# Side-chain swaps in an antibody against Clostridium SlyA

The surface covered by this antibody Fv was a mostly helical patch of SlyA, a transcriptional regulator from Clostridium. It mixed acidic and amide side chains with hydrophobic ones and included a short loop.

Target sequence: MFESYDQDIGMLTNKISKKLIYYVNSNLEKFNLTTEQWVVLLNLSKQNKISQKLLAKLSGKDQSTLTRILDILERKNFIERHPSKEDRRSFAIHITETGLKITEQVIPFLDELFNNLLEDISYEKLKIYNEVLLKIDNNINKLQ

Starting design: VH: QVQLQESGPGLVKPSETLSLTCTVSGFTSSYPYFHWVRQAPGKGLEWLGVINLEGKTNYNTPFTSRLTISVDTSKNQFSLKLSSVTAADTAVYYCARSDGNYIQHWGQGTLVTVSS VL: EIVLTQSPDFQSVTPKEKVTITCRASQSVFDFLHWYQQKPDQSPKLLIKHANTLESGIPSRFSGSGSGTDFTLTINSLEAEDAATYYCQQGLGFRWTFGQGTKLEIK

In silico complex, binder last:
């Protein structure tokens, strides 16, 4: 039984989301990555050699935030910026061999981490949860 | 509790294809990875490869040209096909499940002998 | 490929003694190093995960240590039932490897 949707859905979701991000960040420290850096690196591993504009869109980040993250990832030798042949003022973002290696180590580690976090939650409930999240996202998009 | 059981022919002729099926039972909420591991008589464990629920595979390098691992989620099964077998492929074959970066659930193993 | 080298290959030991088995990785695997016990004609059994975490139901005489490239399995006061072959396994990324094994026999 809900007391209110604002309290039992809205506020709770926000609180748990913050705890989740904090926990994942602490567990990514051994890889010298934050959650925000990981999102960018993962998206690039799935779609390599793409523009910064597209990578920002895939990662849900504005251009200035992405630029700072790309600076960090480049210093770690996880990515490279290459001038575009079609637009000399833009860059294609490439994942390096080192970046791919780290990505392949982090993926199964995070799968294990989330298996522990989701212990004793049935697959049916997780499927419903995912569907509810996607529906809420879609409703937000309609109302904007 | 998760259980795994290998099934398939125990005898395969040289140059033919070794084919095994692993049937998985028991429920957990963990996202699983499924493995094949073999052990030649008197020898150590040899990891062959892994598959996830989406059918993405990673194989041990010497086997990339001969090995196919597949999954059928509707039957709760995953399988092994090893082509062009020789006597060197005689081994106990284990199917296994991981929910992390280690194996917690092993099948009983099934001996496959390659002999003419 | 990450190669795991165990030492020794074989050891004959007296009950109640302390036994130490080492595993060396050719490159760092952080703490993604795990230990298994295999008795004759049985499937392997997980003993220790993530270098030093004892699996549920495993006797406390077993312990593990190490990180990076150098790892140790210790049996503190060996029992007759511990006669088996022991394997280390690295789980870094998608491609796994096992050590060659260490066989323990009781004198």
């Amino acid at each position: 039984m809900f007391e209110s949707y604002d309290q039992d859905i809205g506020m709770l979701t926000n609180k748990i989301s913050k705890k989740l991000i904090y926990y994942v960040n602490s567990n990514l420290e051994k890889f010298n990555l934050t959650t925000e850096q990981w999102v960018v690196l993962l998206n690039l591993s799935k779609q390599n050699k793409i523009s910064q504009k597209l990578l920002a869109k895939l990662s849900g980040k504005d251009q200035s935030t992405l630029t700072r993250i790309l600076d960090i990832l480049e210093r770690k030798n996880f990515i490279e910026r290459h001038p575009s042949k079609e637009d000399r003022r833009s860059f294609a973002i490439h994942i390096t061999e080192t970046g791919l290696k780290i990505t392949e180590q982090v993926i199964p580690f995070l799968d294990e981490l989330f298996n522990n976090l989701l212990e004793d939650i049935s697959y049916e409930k997780l499927k419903i949860y995912n569907e509810v999240l996607l529906k809420i996202d879609n409703n937000i998009n309609k109302l904007q | 509790q998760v259980q795994l059981q290998e099934s398939g022919p125990g005898l395969v002729k040289p140059s033919e294809t070794l084919s095994l099926t692993c049937t998985v039972s028991g429920f957990t909420s963990s996202y699983p990875y499924f493995h094949w591991v073999r052990q030649a008589p008197g020898k150590g464990l040899e990891w062959l490869g892994v598959i996830n629920l989406e059918g993405k595979t990673n194989y041990n390098t010497p086997f990339t040209s001969r090995l196919t691992i597949s999954v059928d989620t509707s039957k709760n099964q995953f399988s092994l096909k090893l082509s062009s077998v020789t006597a060197a492929d005689t081994a106990v074959y284990y199917c296994a499940r991981s929910d992390g970066n280690y194996i917690q659930h092993w099948g009983q193993g099934t001996l496959v002998t390659v002999s003419s | 490929e990450i190669v795991l080298t165990q030492s020794p290959d074989f050891q004959s030991v007296t009950p109640k003694e302390k036994v130490t088995i080492t595993c060396r990785a050719s490159q760092s695997v952080f703490d993604f190093l795990h230990w298994y016990q295999q008795k004759p004609d049985q499937s392997p059994k997980l003993l220790i995960k993530h270098a030093n975490t004892l699996e549920s139901g495993i006797p406390s005489r077993f312990s593990g240590s190490g990180s990076g490239t150098d790892f140790t399995l210790t049996i503190n006061s060996l029992e007759a039932e511990d006669a088996a072959t022991y394997y280390c396994q690295q789980g870094l990324g998608f491609r796994w490897t096992f050590g060659q094994g260490t066989k323990l026999e009781i004198k």

Residues are numbered sequentially along each chain, without an antibody numbering scheme. At the start, the light chain lay against target F31 and the stretch from K101 to E112, while the heavy chain covered D111 to Y123. Every structure and outcome here came from computation, and none from a laboratory measurement. Each variant was built on the best design so far, called the baseline, and compared with it.

## Light-chain F32Y

Light-chain F32, in CDR-L1, rested against target F31 and F109, and this swap added a hydroxyl to its ring. The prediction was a large loss of binding. The variant could not be placed confidently on SlyA, possibly because a polar group was costly to bury between two phenylalanines.

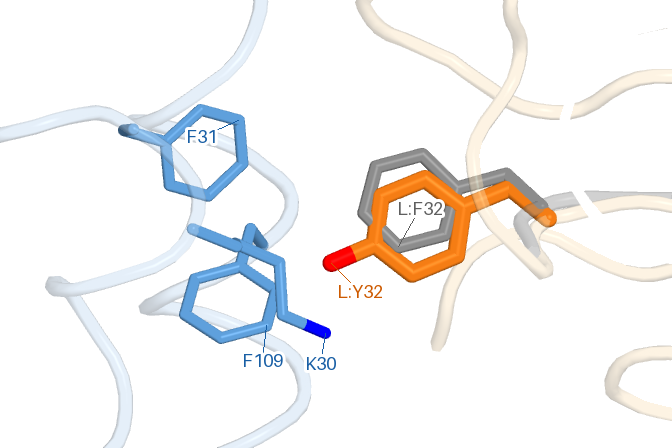
Light-chain F32Y, with the old side chain in gray, the new one in orange, and target K30, F31 and F109 in blue. Dashes in these pictures mark polar contacts in a single prediction; the text goes by what most predictions agree on, which may be fewer bonds.

## Heavy-chain Y102L and light-chain D31G

Heavy-chain Y102, in CDR-H3, grazed target E112, and light-chain D31, in CDR-L1, grazed target K30. The double variant showed much poorer predicted binding. No reliable pose emerged. Losing either the ring or the negative charge may have mattered, but their effects could not be separated.

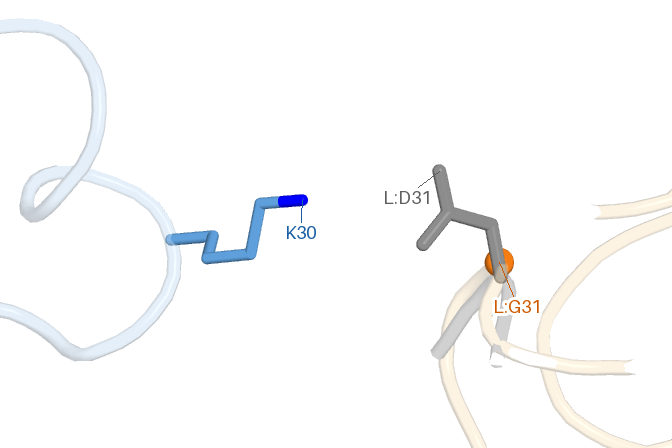
Light-chain D31G near target K30, with the variant laid onto the baseline pose.

## Light-chain F32V

This swap replaced the ring touching target F31 and F109 with a small branched side chain. After F32V, the binder was expected to hold SlyA more loosely than the baseline did. Its placement was uncertain, but valine probably lacked the reach of phenylalanine. Together with F32Y, this suggested a site that favored a full-sized, nonpolar ring.

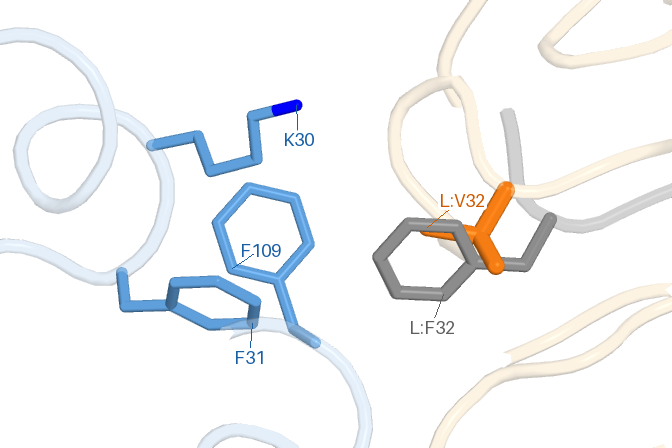
Light-chain F32V beside target K30, F31 and F109.

## Heavy-chain S30V

Heavy-chain S30, in CDR-H1, lay against target N115. With valine there, the variant was computed to bind more strongly, and it became the baseline.

V30 hydrogen-bonded to N115 through its backbone and nestled against target L118 and L126. Nearby, heavy-chain Y31 gained contact with target D111, while heavy-chain S29 lost its bond to the backbone of target I121. Valine's methyl groups probably suited the two leucines better than a hydroxyl did.

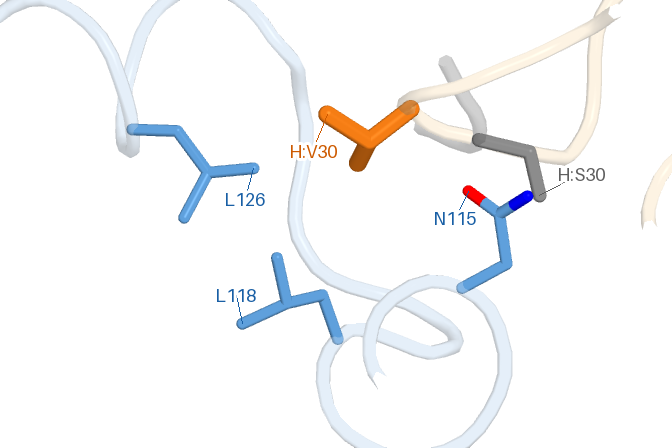
Heavy-chain S30V with target N115, L118 and L126.

## Heavy-chain Y33H and N101F

Heavy-chain Y33, in CDR-H1, leaned on target D111 and hydrogen-bonded to it. Heavy-chain N101, in CDR-H3, bonded through its backbone to target E112. With both swaps present, predicted binding appeared greatly diminished. There was no dependable structure to inspect. Histidine may have fallen short of D111, or phenylalanine may have crowded the helix.

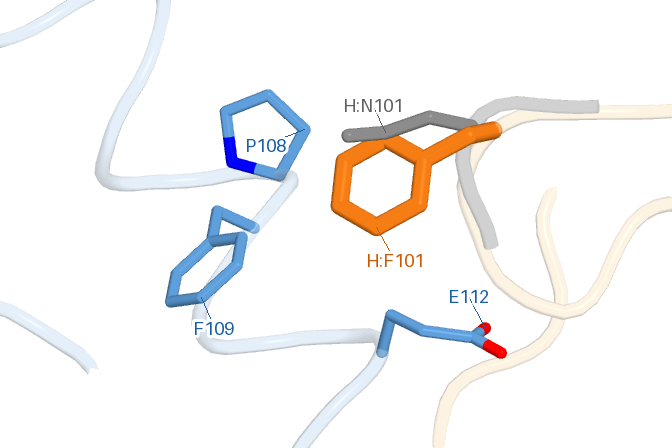
Heavy-chain N101F with target P108, F109 and E112.

## Light-chain L92F

Light-chain L92, in CDR-L3, sat against target Q105. The computed verdict on phenylalanine was sharply reduced binding. The complex had no well-defined arrangement. Since both side chains are hydrophobic, the likelier difficulty was fitting a larger, flat ring into leucine's space.

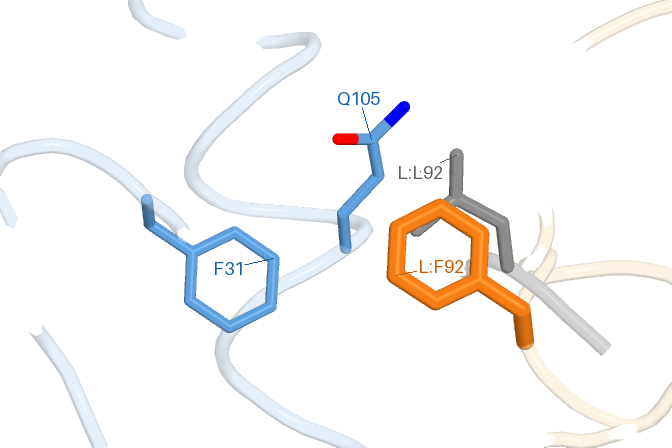
Light-chain L92F near target F31 and Q105.

## Heavy-chain S29N and light-chain R95L

Heavy-chain S29, in CDR-H1, touched target N115 in this baseline, and light-chain R95, in CDR-L3, brushed target E104. The variant showed poorer modelled binding.

N29 hydrogen-bonded to the backbones of target L118 and I121 and met Y123, while light-chain F30 gained contact with target K30. However, L95 found no steady partner, and heavy-chain V30 traded its backbone bond and both leucine contacts for simple contact with N115. Those losses, or removing a positive charge near E104, may have outweighed the new bonds.

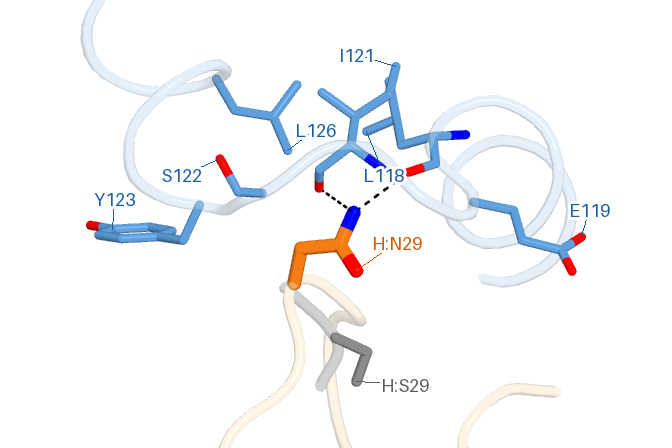
Heavy-chain S29N with target L118, E119, I121, S122, Y123 and L126, the old binder laid onto the new pose.

## Heavy-chain D99H and light-chain L92D

Heavy-chain D99, in CDR-H3, used its backbone to bond to target N115, while light-chain L92 contacted target Q105. After these swaps, the predicted hold on SlyA was far looser than the baseline's. The new contacts could not be read reliably. Aspartate at light-chain 92 may have put an unwelcome charge near an acidic helix, although the histidine could also have been responsible.

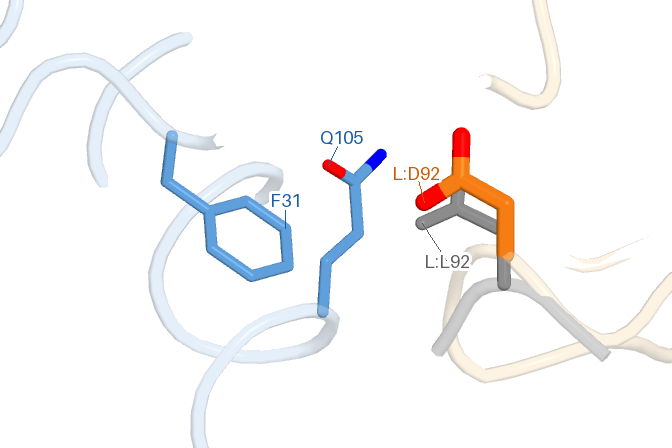
Light-chain L92D near target F31 and Q105, with the variant laid onto the baseline pose.

## Light-chain Q27W

Light-chain Q27, in CDR-L1, hydrogen-bonded to target K101. The tryptophan variant was computed to bind less strongly than the baseline.

W27 made no lasting target contact. Farther away, heavy-chain V30 lost touch with target L118, and heavy-chain N101 lost its backbone bond to target E112. Tryptophan lacks glutamine's oxygen for accepting a bond from lysine, which plausibly explained the local loss but not the distant ones.

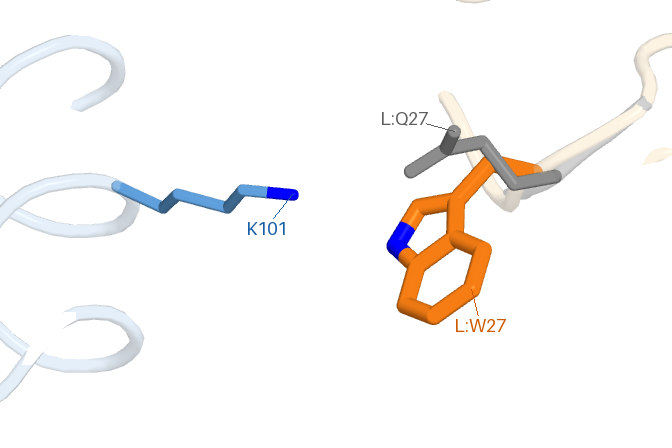
Light-chain Q27W beside target K101.

## Light-chain G93S

Light-chain G93, in CDR-L3, made only glancing contact with target E104, Q105 and P108. In the presence of serine, modelled binding appeared much weaker. No trustworthy pose was found. Glycine can fit tight spaces and adopt backbone angles that other residues resist, and either property may have been needed here.

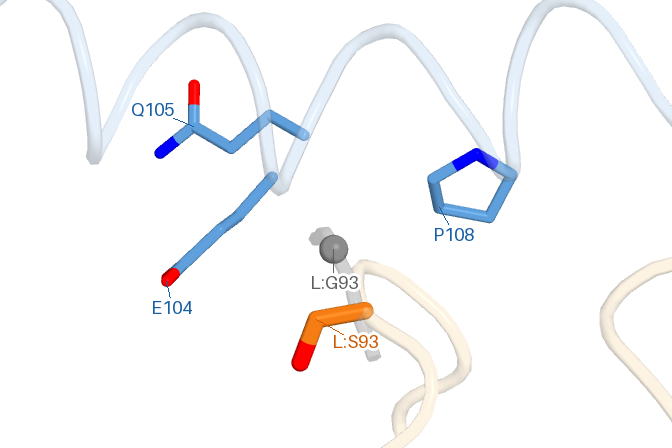
Light-chain G93S with target E104, Q105 and P108.

## Light-chain G93F and R95F

These swaps put two rings into CDR-L3, where G93 skimmed target E104, Q105 and P108 and R95 lightly met E104. The prediction was a steep drop in binding. The binder's position was unresolved. Given the serine result, losing the glycine could have been enough, so the contribution of R95F remained unknown.

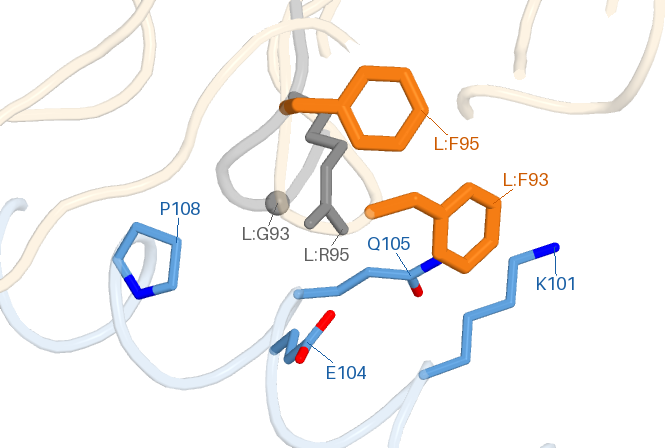
Light-chain G93F and R95F with target K101, E104, Q105 and P108, the variant laid onto the baseline pose.

## Light-chain D31Y

In the current baseline, light-chain D31 formed a salt bridge with target K30. The D31Y variant showed far poorer predicted binding. It yielded no convincing complex. Loss of the charge pair was a reasonable explanation, consistent with the earlier double variant containing D31G.

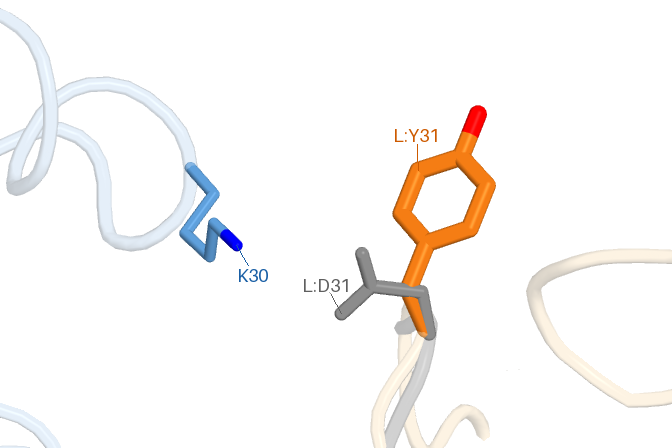
Light-chain D31Y near target K30, with the variant laid onto the baseline pose.

## Heavy-chain N101T

Heavy-chain N101 bonded to target E112 only through its backbone in this baseline. After N101T, the binder was predicted to hold SlyA more tightly, and the swap was carried forward with S30V.

T101 kept the backbone bond and added a side-chain hydrogen bond to E112, suggesting that its hydroxyl was well placed for the carboxylate. CDR-H1 contacts also shifted. Heavy-chain S29 regained its bond to target I121 and touched Y123, while V30 rested on target N115, giving up its backbone bond and its contacts with L118 and L126.

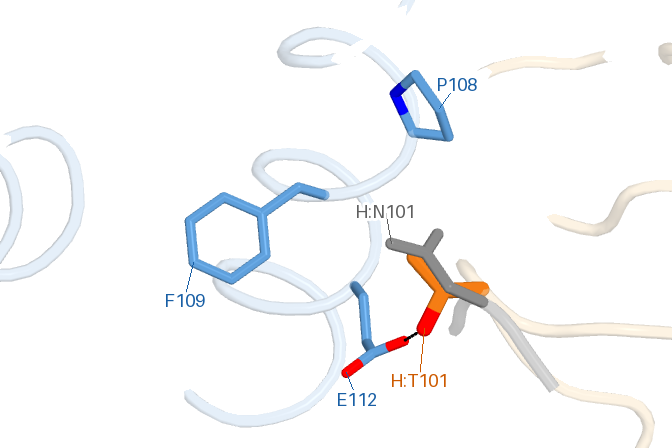
Heavy-chain N101T with target P108, F109 and E112.

## Heavy-chain N58Y and D99N

Heavy-chain N58, in CDR-H2, had no steady target contact, and heavy-chain D99 bonded through its backbone to target N115. The variant was computed to bind more strongly, so both swaps joined the baseline.

Y58 just reached target E104. N99 kept the backbone bond and also settled against N115, while heavy-chain T101 gained close contact with target E112. Removing a negative charge near an acidic surface may have helped, but neither swap was tried alone, so neither could take the credit.

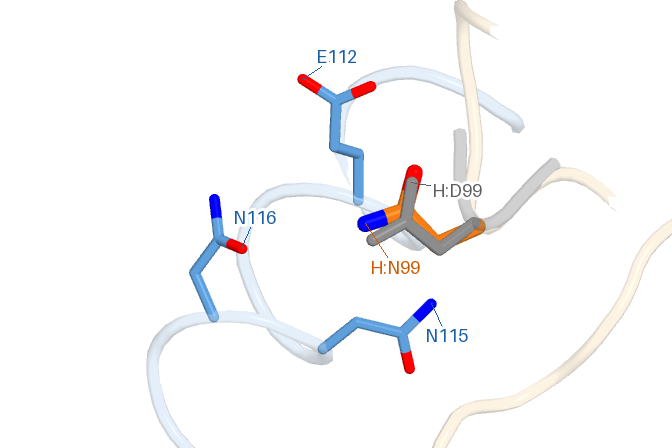
Heavy-chain D99N with target E112, N115 and N116.

## Light-chain H50Y

Light-chain H50, in CDR-L2, hydrogen-bonded to target E112. With tyrosine present, predicted binding appeared diminished.

Y50 still bonded to E112 and also pressed against it. However, heavy-chain T101 no longer fitted closely against that glutamate, and heavy-chain S29 lost contact with target Y123. The larger ring may have competed with T101 for room.

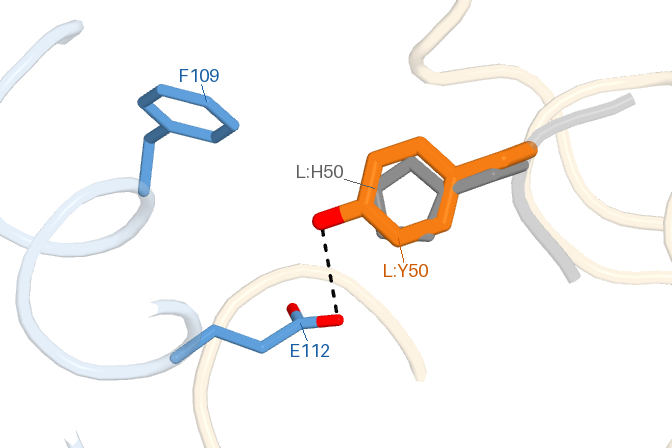
Light-chain H50Y beside target F109 and E112.

## Heavy-chain T101Y and light-chain F94W

Heavy-chain T101 lay against target E112 and bonded to it through both backbone and side chain. Light-chain F94, in CDR-L3, covered target E104, I107 and P108. The computed verdict on the pair was greatly reduced binding. No pose could be trusted. Both swaps added bulk where contact was already close, so crowding at either site was plausible.

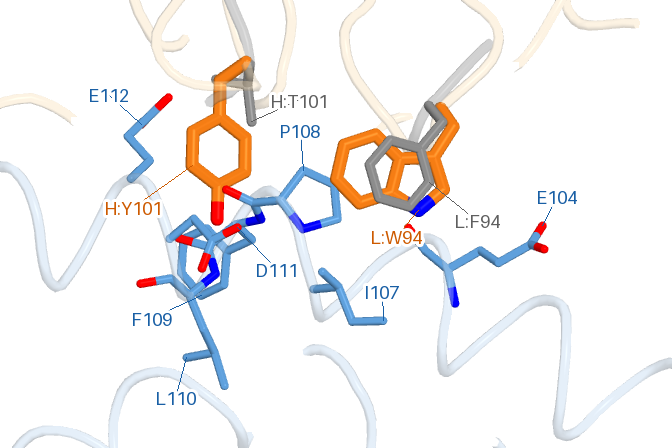
Heavy-chain T101Y and light-chain F94W with target E104 and I107 through E112, the variant laid onto the baseline pose.

## Heavy-chain Y31V

Heavy-chain Y31, in CDR-H1, bonded through its backbone to target N115. The Y31V variant showed essentially unchanged predicted binding, and the baseline kept tyrosine. V31 made the same bond, probably because that contact did not depend on the ring.

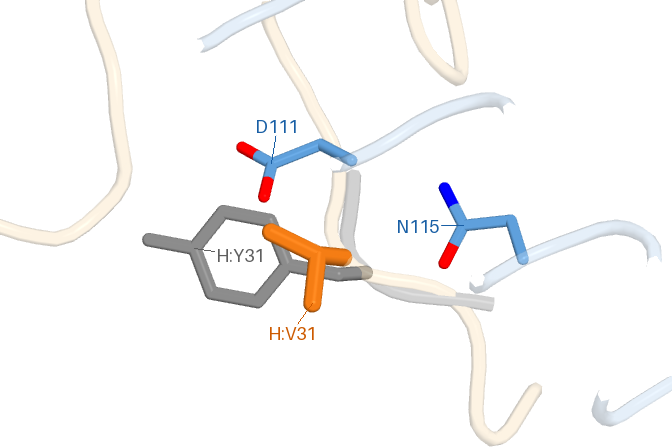
Heavy-chain Y31V near target D111 and N115.

## The resulting design

The best design carried heavy-chain S30V, N58Y, D99N and N101T, with the light chain unchanged. It was predicted to bind far better than the start, and its interface was modelled with confidence.

Final design: VH: QVQLQESGPGLVKPSETLSLTCTVSGFTSVYPYFHWVRQAPGKGLEWLGVINLEGKTYYNTPFTSRLTISVDTSKNQFSLKLSSVTAADTAVYYCARSNGTYIQHWGQGTLVTVSS VL: EIVLTQSPDFQSVTPKEKVTITCRASQSVFDFLHWYQQKPDQSPKLLIKHANTLESGIPSRFSGSGSGTDFTLTINSLEAEDAATYYCQQGLGFRWTFGQGTKLEIK

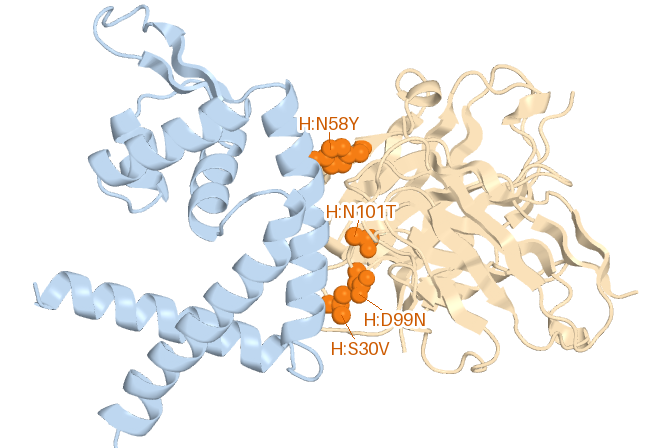
The whole final complex, with SlyA in pale blue, the binder in pale orange and the side chains that differ from the start as orange spheres.

## What this surface of SlyA wanted from a binder

On the light chain, the predictions favored closely fitted hydrophobic residues: F32 against target F31 and F109, and L92 against target Q105, with glycine next to it at 93. Light-chain F30 and F94 extended that cover, though neither was varied alone. An acidic residue at light-chain 31 suited target K30, and light-chain R95 formed a salt bridge with target E104 in the final model. Glutamine was preferred to tryptophan at light-chain 27, although its bond to target K101 did not persist.

Around target D111, E112 and N115, the predictions favored hydrogen-bonding partners. Heavy-chain Y33 served D111, the compact heavy-chain T101 and light-chain H50 served E112, and the backbones of heavy-chain 31 and 99 served N115. Valine was preferred to serine at heavy-chain 30, and neutral N99 was favored in company with Y58.

The changes to avoid, by these predictions, were a hydroxyl or a shorter side chain at light-chain 32, loss of the charge at light-chain 31, and extra bulk at light-chain 50, 92 or 93. Large rings at heavy-chain 101 and tryptophan at light-chain 94 were also suspect, although they appeared only in paired swaps.